The target is a DUF1937 family protein from the bacterial order Hyphomicrobiales. The site considered here is largely helical, with a contribution from a strand, and mixes charged and nonpolar side chains.

Target sequence: MTVVSTLTKPLVGLKAAYNVIYLACPYTDPNPSVRKSRFEAATIAAADLIRQGRIVYSPITMTHPIDMVLAGAANTLGSDYWVTFDEAFMVMCSEIVVLKVDGWEKSRGIAREIAYFKKLGKPISYISPNHLAK

The binder is an antibody Fv, numbered sequentially along each chain.

Starting design: VH: QVHLVQSGAEVKKPGASVKVSCKASGYTFTNYFIHWVRQAPGQRLEWMGWILLANGETRYSQKFQDRVTITRDTSASTAYMELSSLRSEDTAVYYCALEGLEDGALVINIWGQGTMVTVSS VL: DIVMTQSPDSLAVSLGERATINCKSSQNLYSSDLKKNQLAWYQQKPGQPPKLLFYWASTRHSGVPDRFSGSGSGTDFTLTISSLQAEDVAVYYCHQDLQAPYTFGGGTKVEIK

The two are predicted to dock like this:
């Protein structure tokens, strides 16, 4: 190992020491009940990961309540804005965990997020949603 | 529409360095990867590396890793590729190319016009 | 590195006839995470940058004429021009986007017979 290769990594290595999960879940659907169900599934999965001692960013857990507040803003913050918003957080996460709720395989948003983490060489894993008593 | 405009042609001597700029113009609100790809006369395209504009992270082809440096200026929407210790076999057209979103895919879909770099004594 | 091999190196086809370009990769290009073959096709005319034709092996880039089609999976891929036109004279490259270094094929030059 040469001194040159060691000098190129110290600052990046410090930031990479955080192990933050990006919890991916499909969200967009014309039916608001589906969006709410996805928000709830993502939030339960995030809570489970947090109880396991993990640091988790759950985009839908953050954005669903904000989207409800902004609903009267004439859709000035459409899906393209949320893509850019979430990309800022994705670059700070060390891995992606995909929550396999119904429809995840056809989600363009999930496909984009998987492609992003794969391009960056970061781990990708998959979990099933918890079955809630309701 | 996003357009990539590269700096002009360069003539260099062996052992020198060249720095090529690639300015993205037009509206974009998504994070992009800028790739650098070269093509020697009559040869195939050869990938050199990429930069993620959002945070400056890079990946280099192992072939070029010791001689290539890719950087960006986010306020100017500009990426740069610098190739050092030039040799005659580095004579090529150097392209920057944008990898962005198309229908849920990351795909290289926009190319700069190319910058001819000629290395001769 | 993933080696991309195109055949033939050059192809002369009469106007209106079918042109078939083959690309073979040294590794399977299917990504289980993305559920797509990580293969693209580019057209390059003299003095111009490459122009995207297809990604995910068979998904057409917007504006690409219907006479072009992409097919194949795994390690074997095909670009077909069903009825060659004069403006289709170019060199065609396949490209893998599965893993770095992201490699290109050697190209197939298509000419009018």
């Amino acid at each position: 190992m040469t001194v040159v290769s060691t000098l190129t990594k110290p600052l990046v290595g410090l930031k990479a020491a955080y192990n933050v999960i990006y919890l991916a879940c499909p969200y967009t659907d014309p039916n608001p009940s589906v969006r709410k169900s996805r928000f709830e599934a993502a939030t339960i999965a995030a809570a489970d990961l947090i109880r396991q001692g993990r640091i988790v960013y759950s985009p839908i857990t953050m954005t669903h309540p904000i989207d409800m507040v902004l609903a009267g803003a004439a859709n000035t913050l459409g899906s393209d804005y949320w893509v850019t918003f979430d990309e800022a957080f994705m670059v700070m996460c060390s891995e992606i965990v995909v929550l396999k709720v119904d429809g995840w395989e056809k989600s363009r948003g999930i496909a984009r997020e998987i492609a992003y983490f794969k391009k960056l060489g970061k781990p990708i894993s998959y979990i099933s949603p918890n079955h809630l008593a309701k | 529409q996003v357009h990539l405009v590269q700096s002009g042609a360069e003539v260099k001597k062996p052992g020198a360095s060249v720095k090529v700029s690639c300015k993205a113009s037009g509206y974009t609100f998504t994070n992009y990867f800028i790739h650098w790809v070269r093509q020697a006369p009559g040869q195939r395209l050869e990938w050199m590396g990429w930069i993620l504009l959002a945070n400056g992270e890079t990946r280099y082809s192992q072939k070029f890793q010791d001689r290539v440096t890719i950087t960006r200026d986010t306020s100017a929407s500009t990426a740069y590729m610098e190739l050092s210790s030039l040799r005659s076999e580095d004579t090529a057209v150097y392209y920057c190319a944008l990898e962005g979103l198309e229908d849920g895919a990351l795909v290289i879909n926009i190319w700069g016009q190319g910058t001819m770099v000629t290395v001769s004594s | 590195d993933i080696v991309m091999t195109q055949s033939p190196d050059s192809l002369a086809v009469s106007l209106g006839e079918r042109a078939t370009i083959n690309c073979k990769s040294s590794q399977n290009l299917y990504s289980s995470d993305l559920k797509k073959n990580q293969l693209a096709w580019y057209q390059q005319k003299p003095g111009q940058p490459p122009k995207l034709l297809f990604y995910w092996a068979s998904t057409r880039h917007s504006g690409v004429p219907d006479r072009f089609s992409g097919s194949g999976s795994g390690t074997d891929f095909t670009l077909t021009i069903s009825s060659l036109q004069a403006e289709d004279v170019a060199v065609y490259y396949c490209h893998q986007d599965l893993q770095a270094p992201y490699t290109f094929g050697g190209g197939t030059k298509v000419e009018i017979k």

All structures here are computed, so every effect on binding is a prediction rather than a measurement. Each design is made from, and compared with, the best so far, called the working design.

## Design 1

Heavy-chain E57L and light-chain L98A replace residues that only graze target L120 and K118, respectively. With these mutations, predicted affinity falls sharply. The model finds no reliable pose, and such slight original contacts do not explain the loss. Both mutations are discarded.

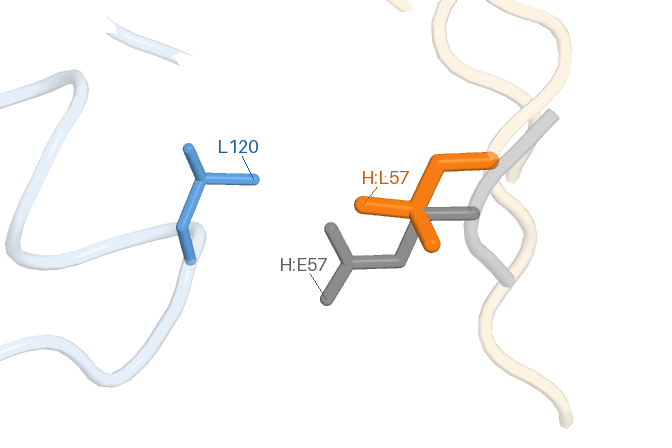
Heavy-chain E57L beside target L120, with the old side chain gray, the new one orange and the target blue. Throughout, dashed lines are the polar contacts of just the one model drawn; the text counts only contacts that most of the models share.

## Design 2

Heavy-chain F29V and light-chain D97L alter residues in marginal contact with target T84 and K119, respectively. In this variant, interaction is predicted to be disfavoured. Neither new residue holds a contact, although heavy-chain L106 now rests against target K119. Removing a negative charge near that lysine may contribute, but the two effects cannot be separated. Neither mutation is kept.

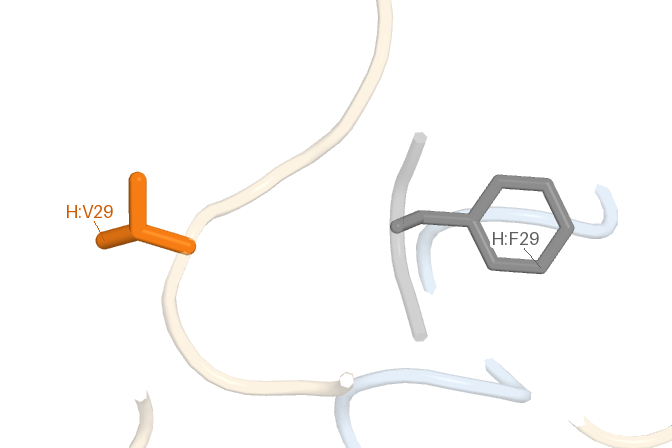
Heavy-chain F29V, with the old binder superposed on the new pose and no target residue near enough to show.

## Design 3

Light-chain L34F enlarges a CDR-L1 leucine that nestles against target I114, A115 and K118. The mutation is predicted to weaken binding greatly and is rejected. No dependable pose emerges, suggesting that a rigid ring fits this helical patch less well than a branched aliphatic side chain.

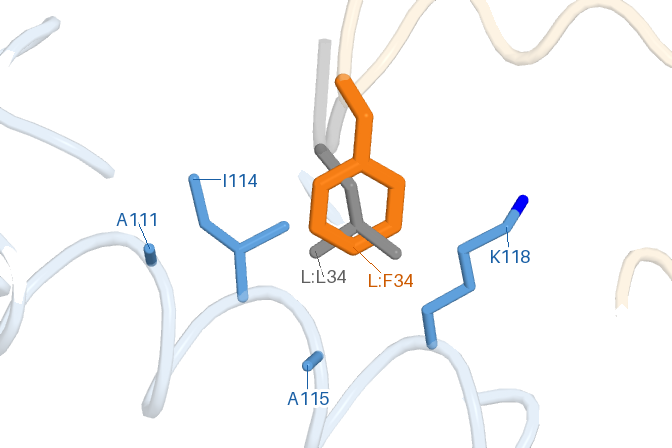
Light-chain L34F with target A111, I114, A115 and K118.

## Design 4

Heavy-chain L52N and E57N change CDR-H2, where the leucine lies against target Y116 and the glutamate brushes target L120. With this pair, the binder is expected to bind far less avidly. It cannot be placed with confidence. Lost nonpolar packing could be responsible, though heavy-chain E57 is also replaced in design 1. The working design stands.

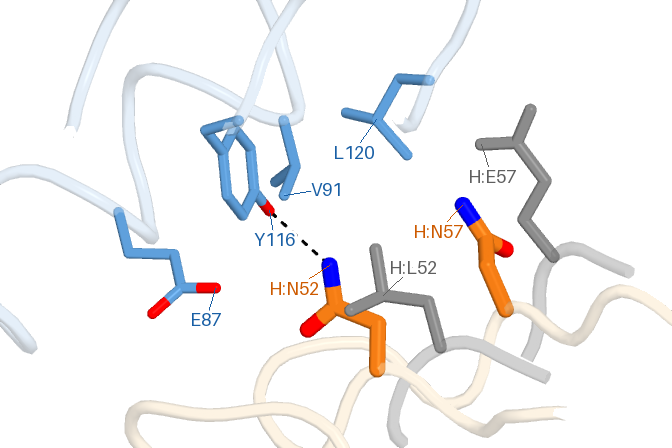
Heavy-chain L52N and E57N with target E87, V91, Y116 and L120.

## Design 5

Light-chain L34Y and K35W replace the leucine that meets target I114, A115 and K118 and the lysine that forms a salt bridge with target E105. The complex is predicted to form much less readily. No convincing pose remains, perhaps because the aromatic rings crowd the interface or because a charge pair is lost. Both mutations are dropped.

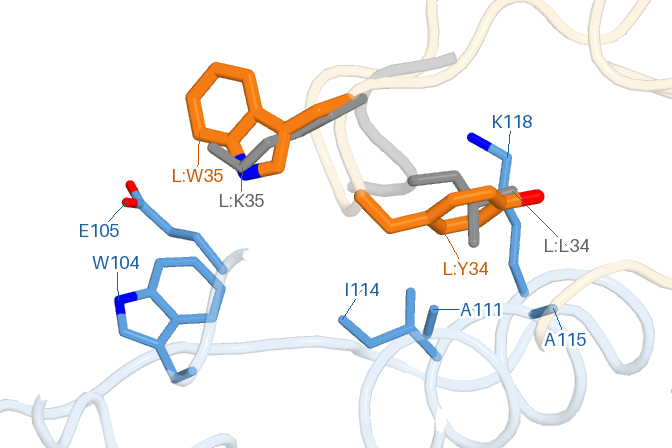
Light-chain L34Y and K35W with target W104, E105, A111, I114, A115 and K118.

## Design 6

Heavy-chain T30A shortens a residue that skims target E87, while light-chain L34P changes the leucine on target I114, A115 and K118. Computed affinity falls steeply, and the pair is rejected. The pose is again uncertain. Proline offers less packing surface and may distort the loop. Its effect is not isolated, but all three replacements of this leucine accompany large losses.

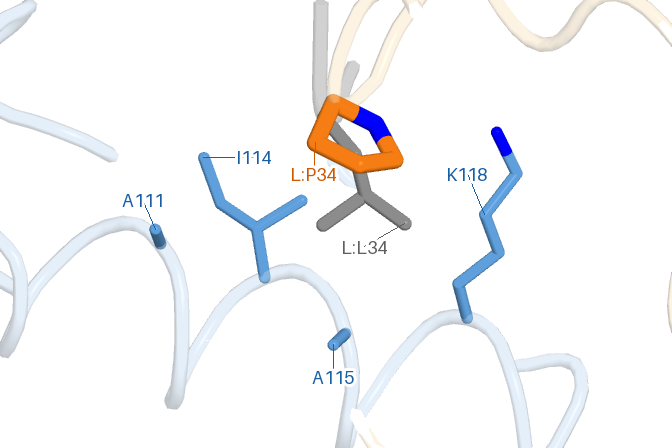
Light-chain L34P with target A111, I114, A115 and K118.

## Design 7

Heavy-chain L52E and light-chain L98N replace one leucine resting on target Y116 and another just reaching target K118. Modelled interaction is essentially unaffected, and the pair is not adopted. The glutamate preserves the packing and hydrogen-bonds to Y116, while the asparagine hydrogen-bonds to K118. These bonds may merely repay the cost of stripping water from polar groups. Since both positions tolerate some change, heavy-chain E57 becomes a stronger suspect in designs 1 and 4.

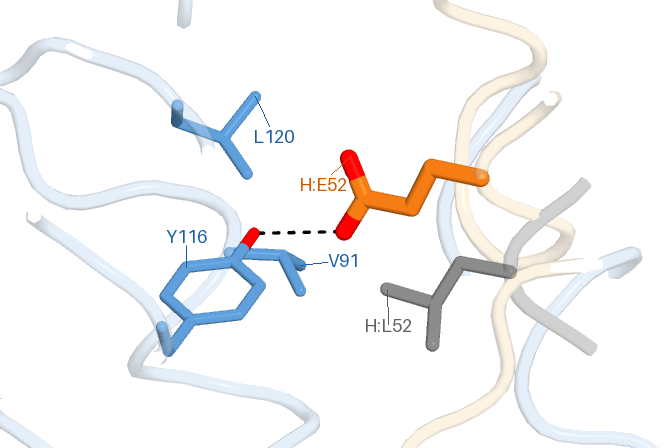
Heavy-chain L52E with target V91, Y116 and L120.

## Design 8

Light-chain S31D replaces a CDR-L1 serine that scarcely meets target K118. The mutation is predicted to strengthen binding. The aspartate lies against K118 and forms a salt bridge with it, so charge complementarity is the likely reason. This becomes the working design.

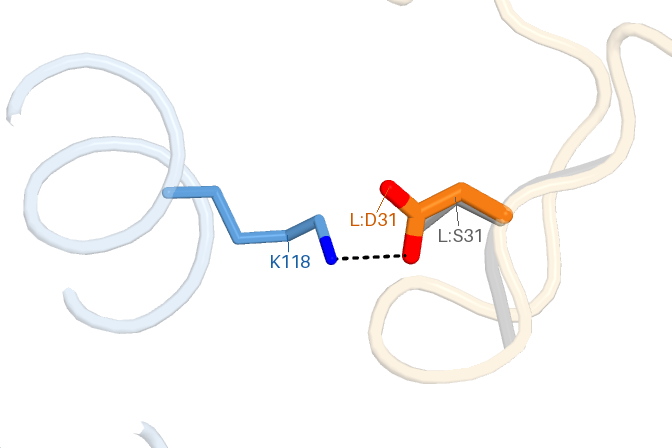
Light-chain S31D beside target K118.

## Design 9

Heavy-chain E99D shortens a CDR-H3 glutamate that packs and pairs with target K119, and light-chain K35R exchanges the lysine paired with target E105. With these mutations, the binder is expected to bind more avidly, and both are carried forward.

The aspartate hardly reaches K119, while the arginine lies along E105 and hydrogen-bonds to its backbone. Heavy-chain L106 gains packing against target K119. However, heavy-chain N31 loses a hydrogen bond to target E87, heavy-chain L101 leaves target R112, and heavy-chain D103 loses its salt bridge to target R108. Arginine's reach may help, but the contacts do not clearly explain the gain.

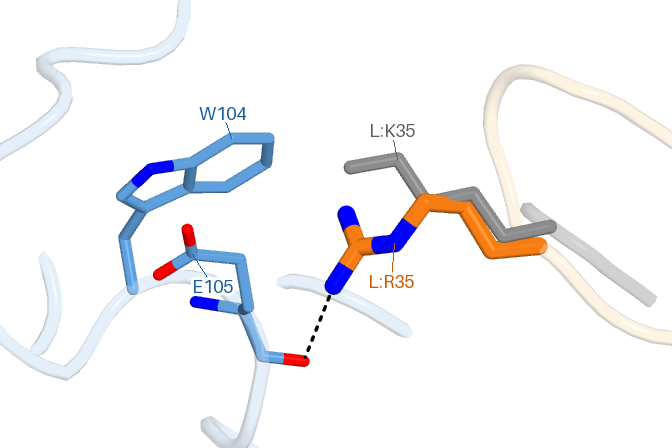
Light-chain K35R with target W104 and E105.

## Design 10

Heavy-chain N31F replaces an asparagine that touches target E87 and hydrogen-bonds to the backbone of target T84. Light-chain Q38M changes a residue with no lasting target contact. The complex is predicted to form more readily, and both mutations join the working design.

Neither new side chain consistently touches the target. Instead, heavy-chain Y32 settles against target M90, R112 and Y116, while packing is lost between heavy-chain D103 and target R108, and between light-chain L34 and target K118. The benefit seems indirect, perhaps a repositioning of CDR-H1, and cannot be assigned to either mutation alone.

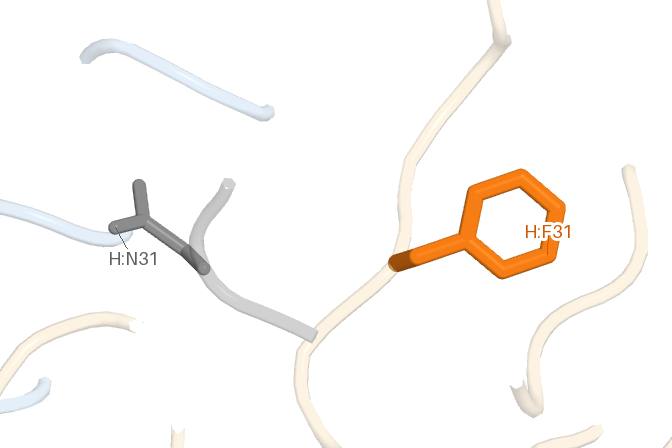
Heavy-chain N31F, with the old binder superposed on the new pose and no target residue near enough to show.

## Design 11

Light-chain D33L replaces an aspartate that forms a salt bridge with target K118, touches I124 and hydrogen-bonds to Y126. Predicted affinity falls sharply, so the mutation is discarded. Leucine packs against I124 and Y126, with a backbone hydrogen bond to the latter, and light-chain L98 gains a backbone hydrogen bond to target K118. These contacts apparently cannot make up for the carboxylate's polar interactions.

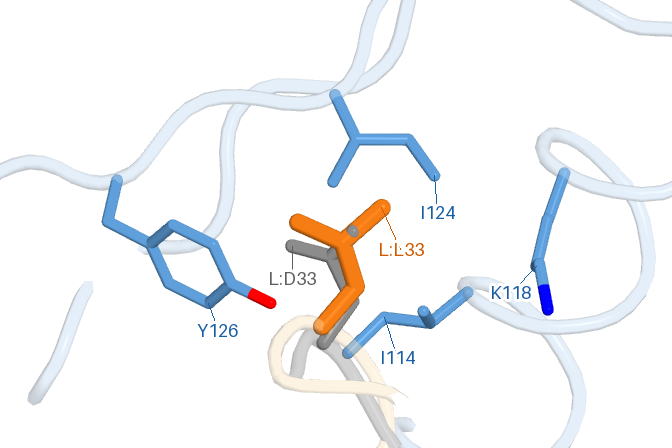
Light-chain D33L with target I114, K118, I124 and Y126.

## Design 12

Heavy-chain W50Y changes the ring lying on target L120, and light-chain D31N neutralizes an aspartate paired with target K118. In this variant, modelled interaction is strongly disfavoured, and neither mutation is kept.

The tyrosine hydrogen-bonds to the backbone of target K119, but the asparagine only brushes K118. The pose shifts, separating heavy-chain Y32 from target M90 and light-chain L34 from target A115, and breaking the salt bridge between light-chain D97 and target K119. The lost charge, the smaller ring or both may be responsible.

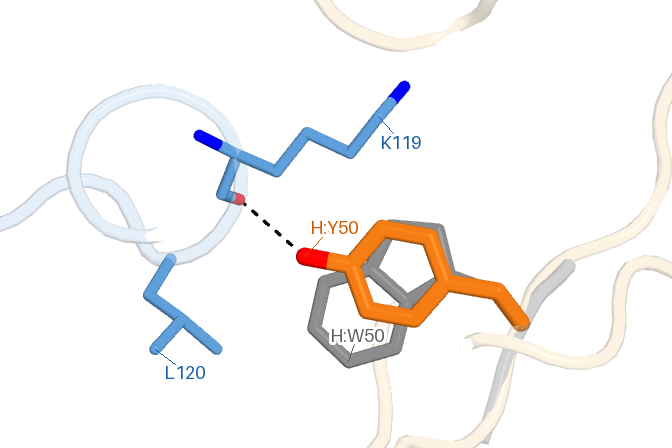
Heavy-chain W50Y with target K119 and L120.

## Design 13

Heavy-chain T30K lengthens a residue grazing target V83, and heavy-chain Y32F removes the hydroxyl from a ring that meets target E87, M90, R112 and Y116. The pair is predicted to leave binding about unchanged and is not retained. The lysine rests on target T84, the ring trades M90 for V83, and heavy-chain N55 leaves target V91. The ring may therefore matter more than its hydroxyl.

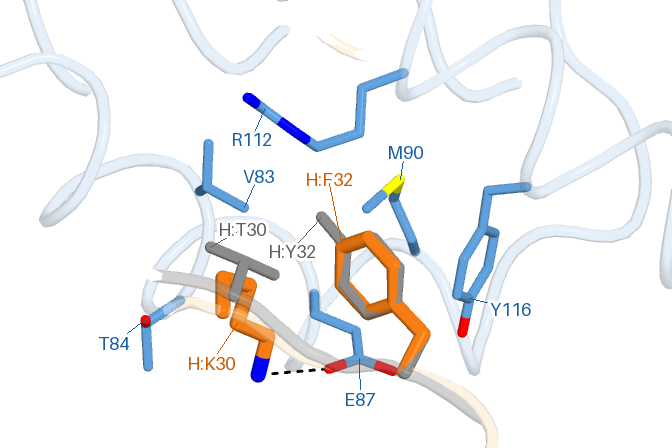
Heavy-chain Y32F and T30K with target V83, T84, E87, M90, R112 and Y116.

## Design 14

Heavy-chain L106P replaces a CDR-H3 leucine that covers target A115, Y116 and K119 and makes a backbone hydrogen bond to K119. Light-chain Y102D alters a residue at the fringe of the same lysine. The binder is expected to bind less avidly, and the working design stands.

Proline retains only A115, and the aspartate has no stable contact. Heavy-chain F31 moves onto target M90, R112 and Y116, while heavy-chain Y32 leaves target E87, M90 and R112. Proline's shorter reach and constrained backbone plausibly contribute, although its effect is not isolated.

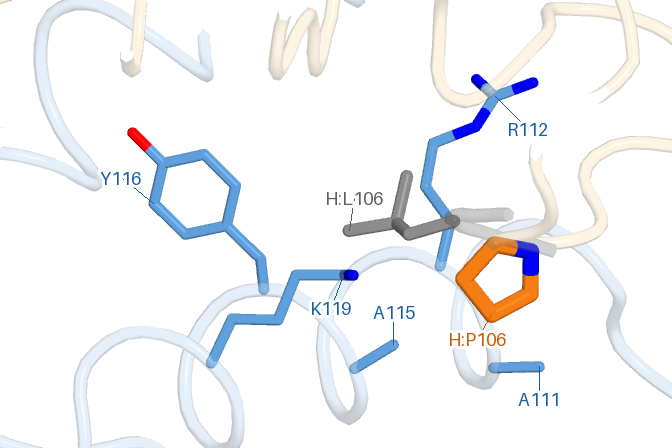
Heavy-chain L106P with target A111, R112, A115, Y116 and K119.

## Design 15

Heavy-chain T30K alone replaces the threonine that grazes target V83. The complex is predicted to form about as readily, and the mutation is not kept. The lysine forms a salt bridge with target D80, and heavy-chain D103 regains packing against target R108. A charge pair at the rim may be too exposed to water to add much.

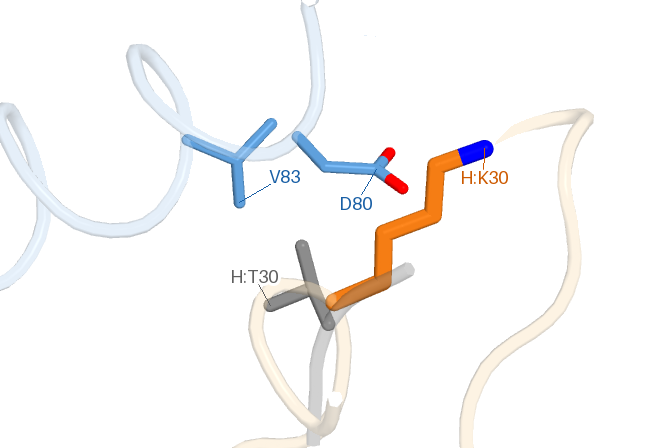
Heavy-chain T30K with target D80 and V83.

## What the predictions favor

The best overall is design 10, which carries heavy-chain N31F and E99D with light-chain S31D, K35R and Q38M. It is predicted to bind far better than the start, with a confidently modelled interface.

Final design: VH: QVHLVQSGAEVKKPGASVKVSCKASGYTFTFYFIHWVRQAPGQRLEWMGWILLANGETRYSQKFQDRVTITRDTSASTAYMELSSLRSEDTAVYYCALDGLEDGALVINIWGQGTMVTVSS VL: DIVMTQSPDSLAVSLGERATINCKSSQNLYDSDLRKNMLAWYQQKPGQPPKLLFYWASTRHSGVPDRFSGSGSGTDFTLTISSLQAEDVAVYYCHQDLQAPYTFGGGTKVEIK

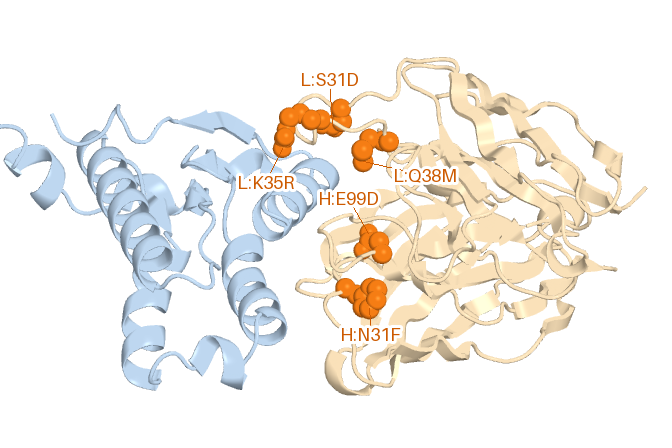
The final complex, with the target pale blue, the binder pale orange and side chains that differ from the start as orange spheres.

The predictions favor negative charge around the target's lysines. Light-chain D31 and D33 pair with target K118, with D33 also hydrogen-bonding to target Y126, and light-chain D97 pairs with target K119. Target E105 appears suited to a basic partner such as light-chain R35.

The helical face favors closely fitted aliphatic and aromatic side chains. Light-chain L34 covers target A111, I114 and A115, and heavy-chain L106 covers target A115, Y116 and K119. A ring at heavy-chain position 32 meets target E87, R112 and Y116, while heavy-chain F33, W50 and L52 gather around target L120.

The clearest changes to avoid are an aromatic ring at light-chain position 34 and a nonpolar replacement for light-chain D33. Paired mutations also caution against proline in place of light-chain L34 or heavy-chain L106, against neutralizing light-chain D31 or D97, and against replacing heavy-chain W50 or E57. An added hydrogen bond or salt bridge does not by itself ensure better predicted binding.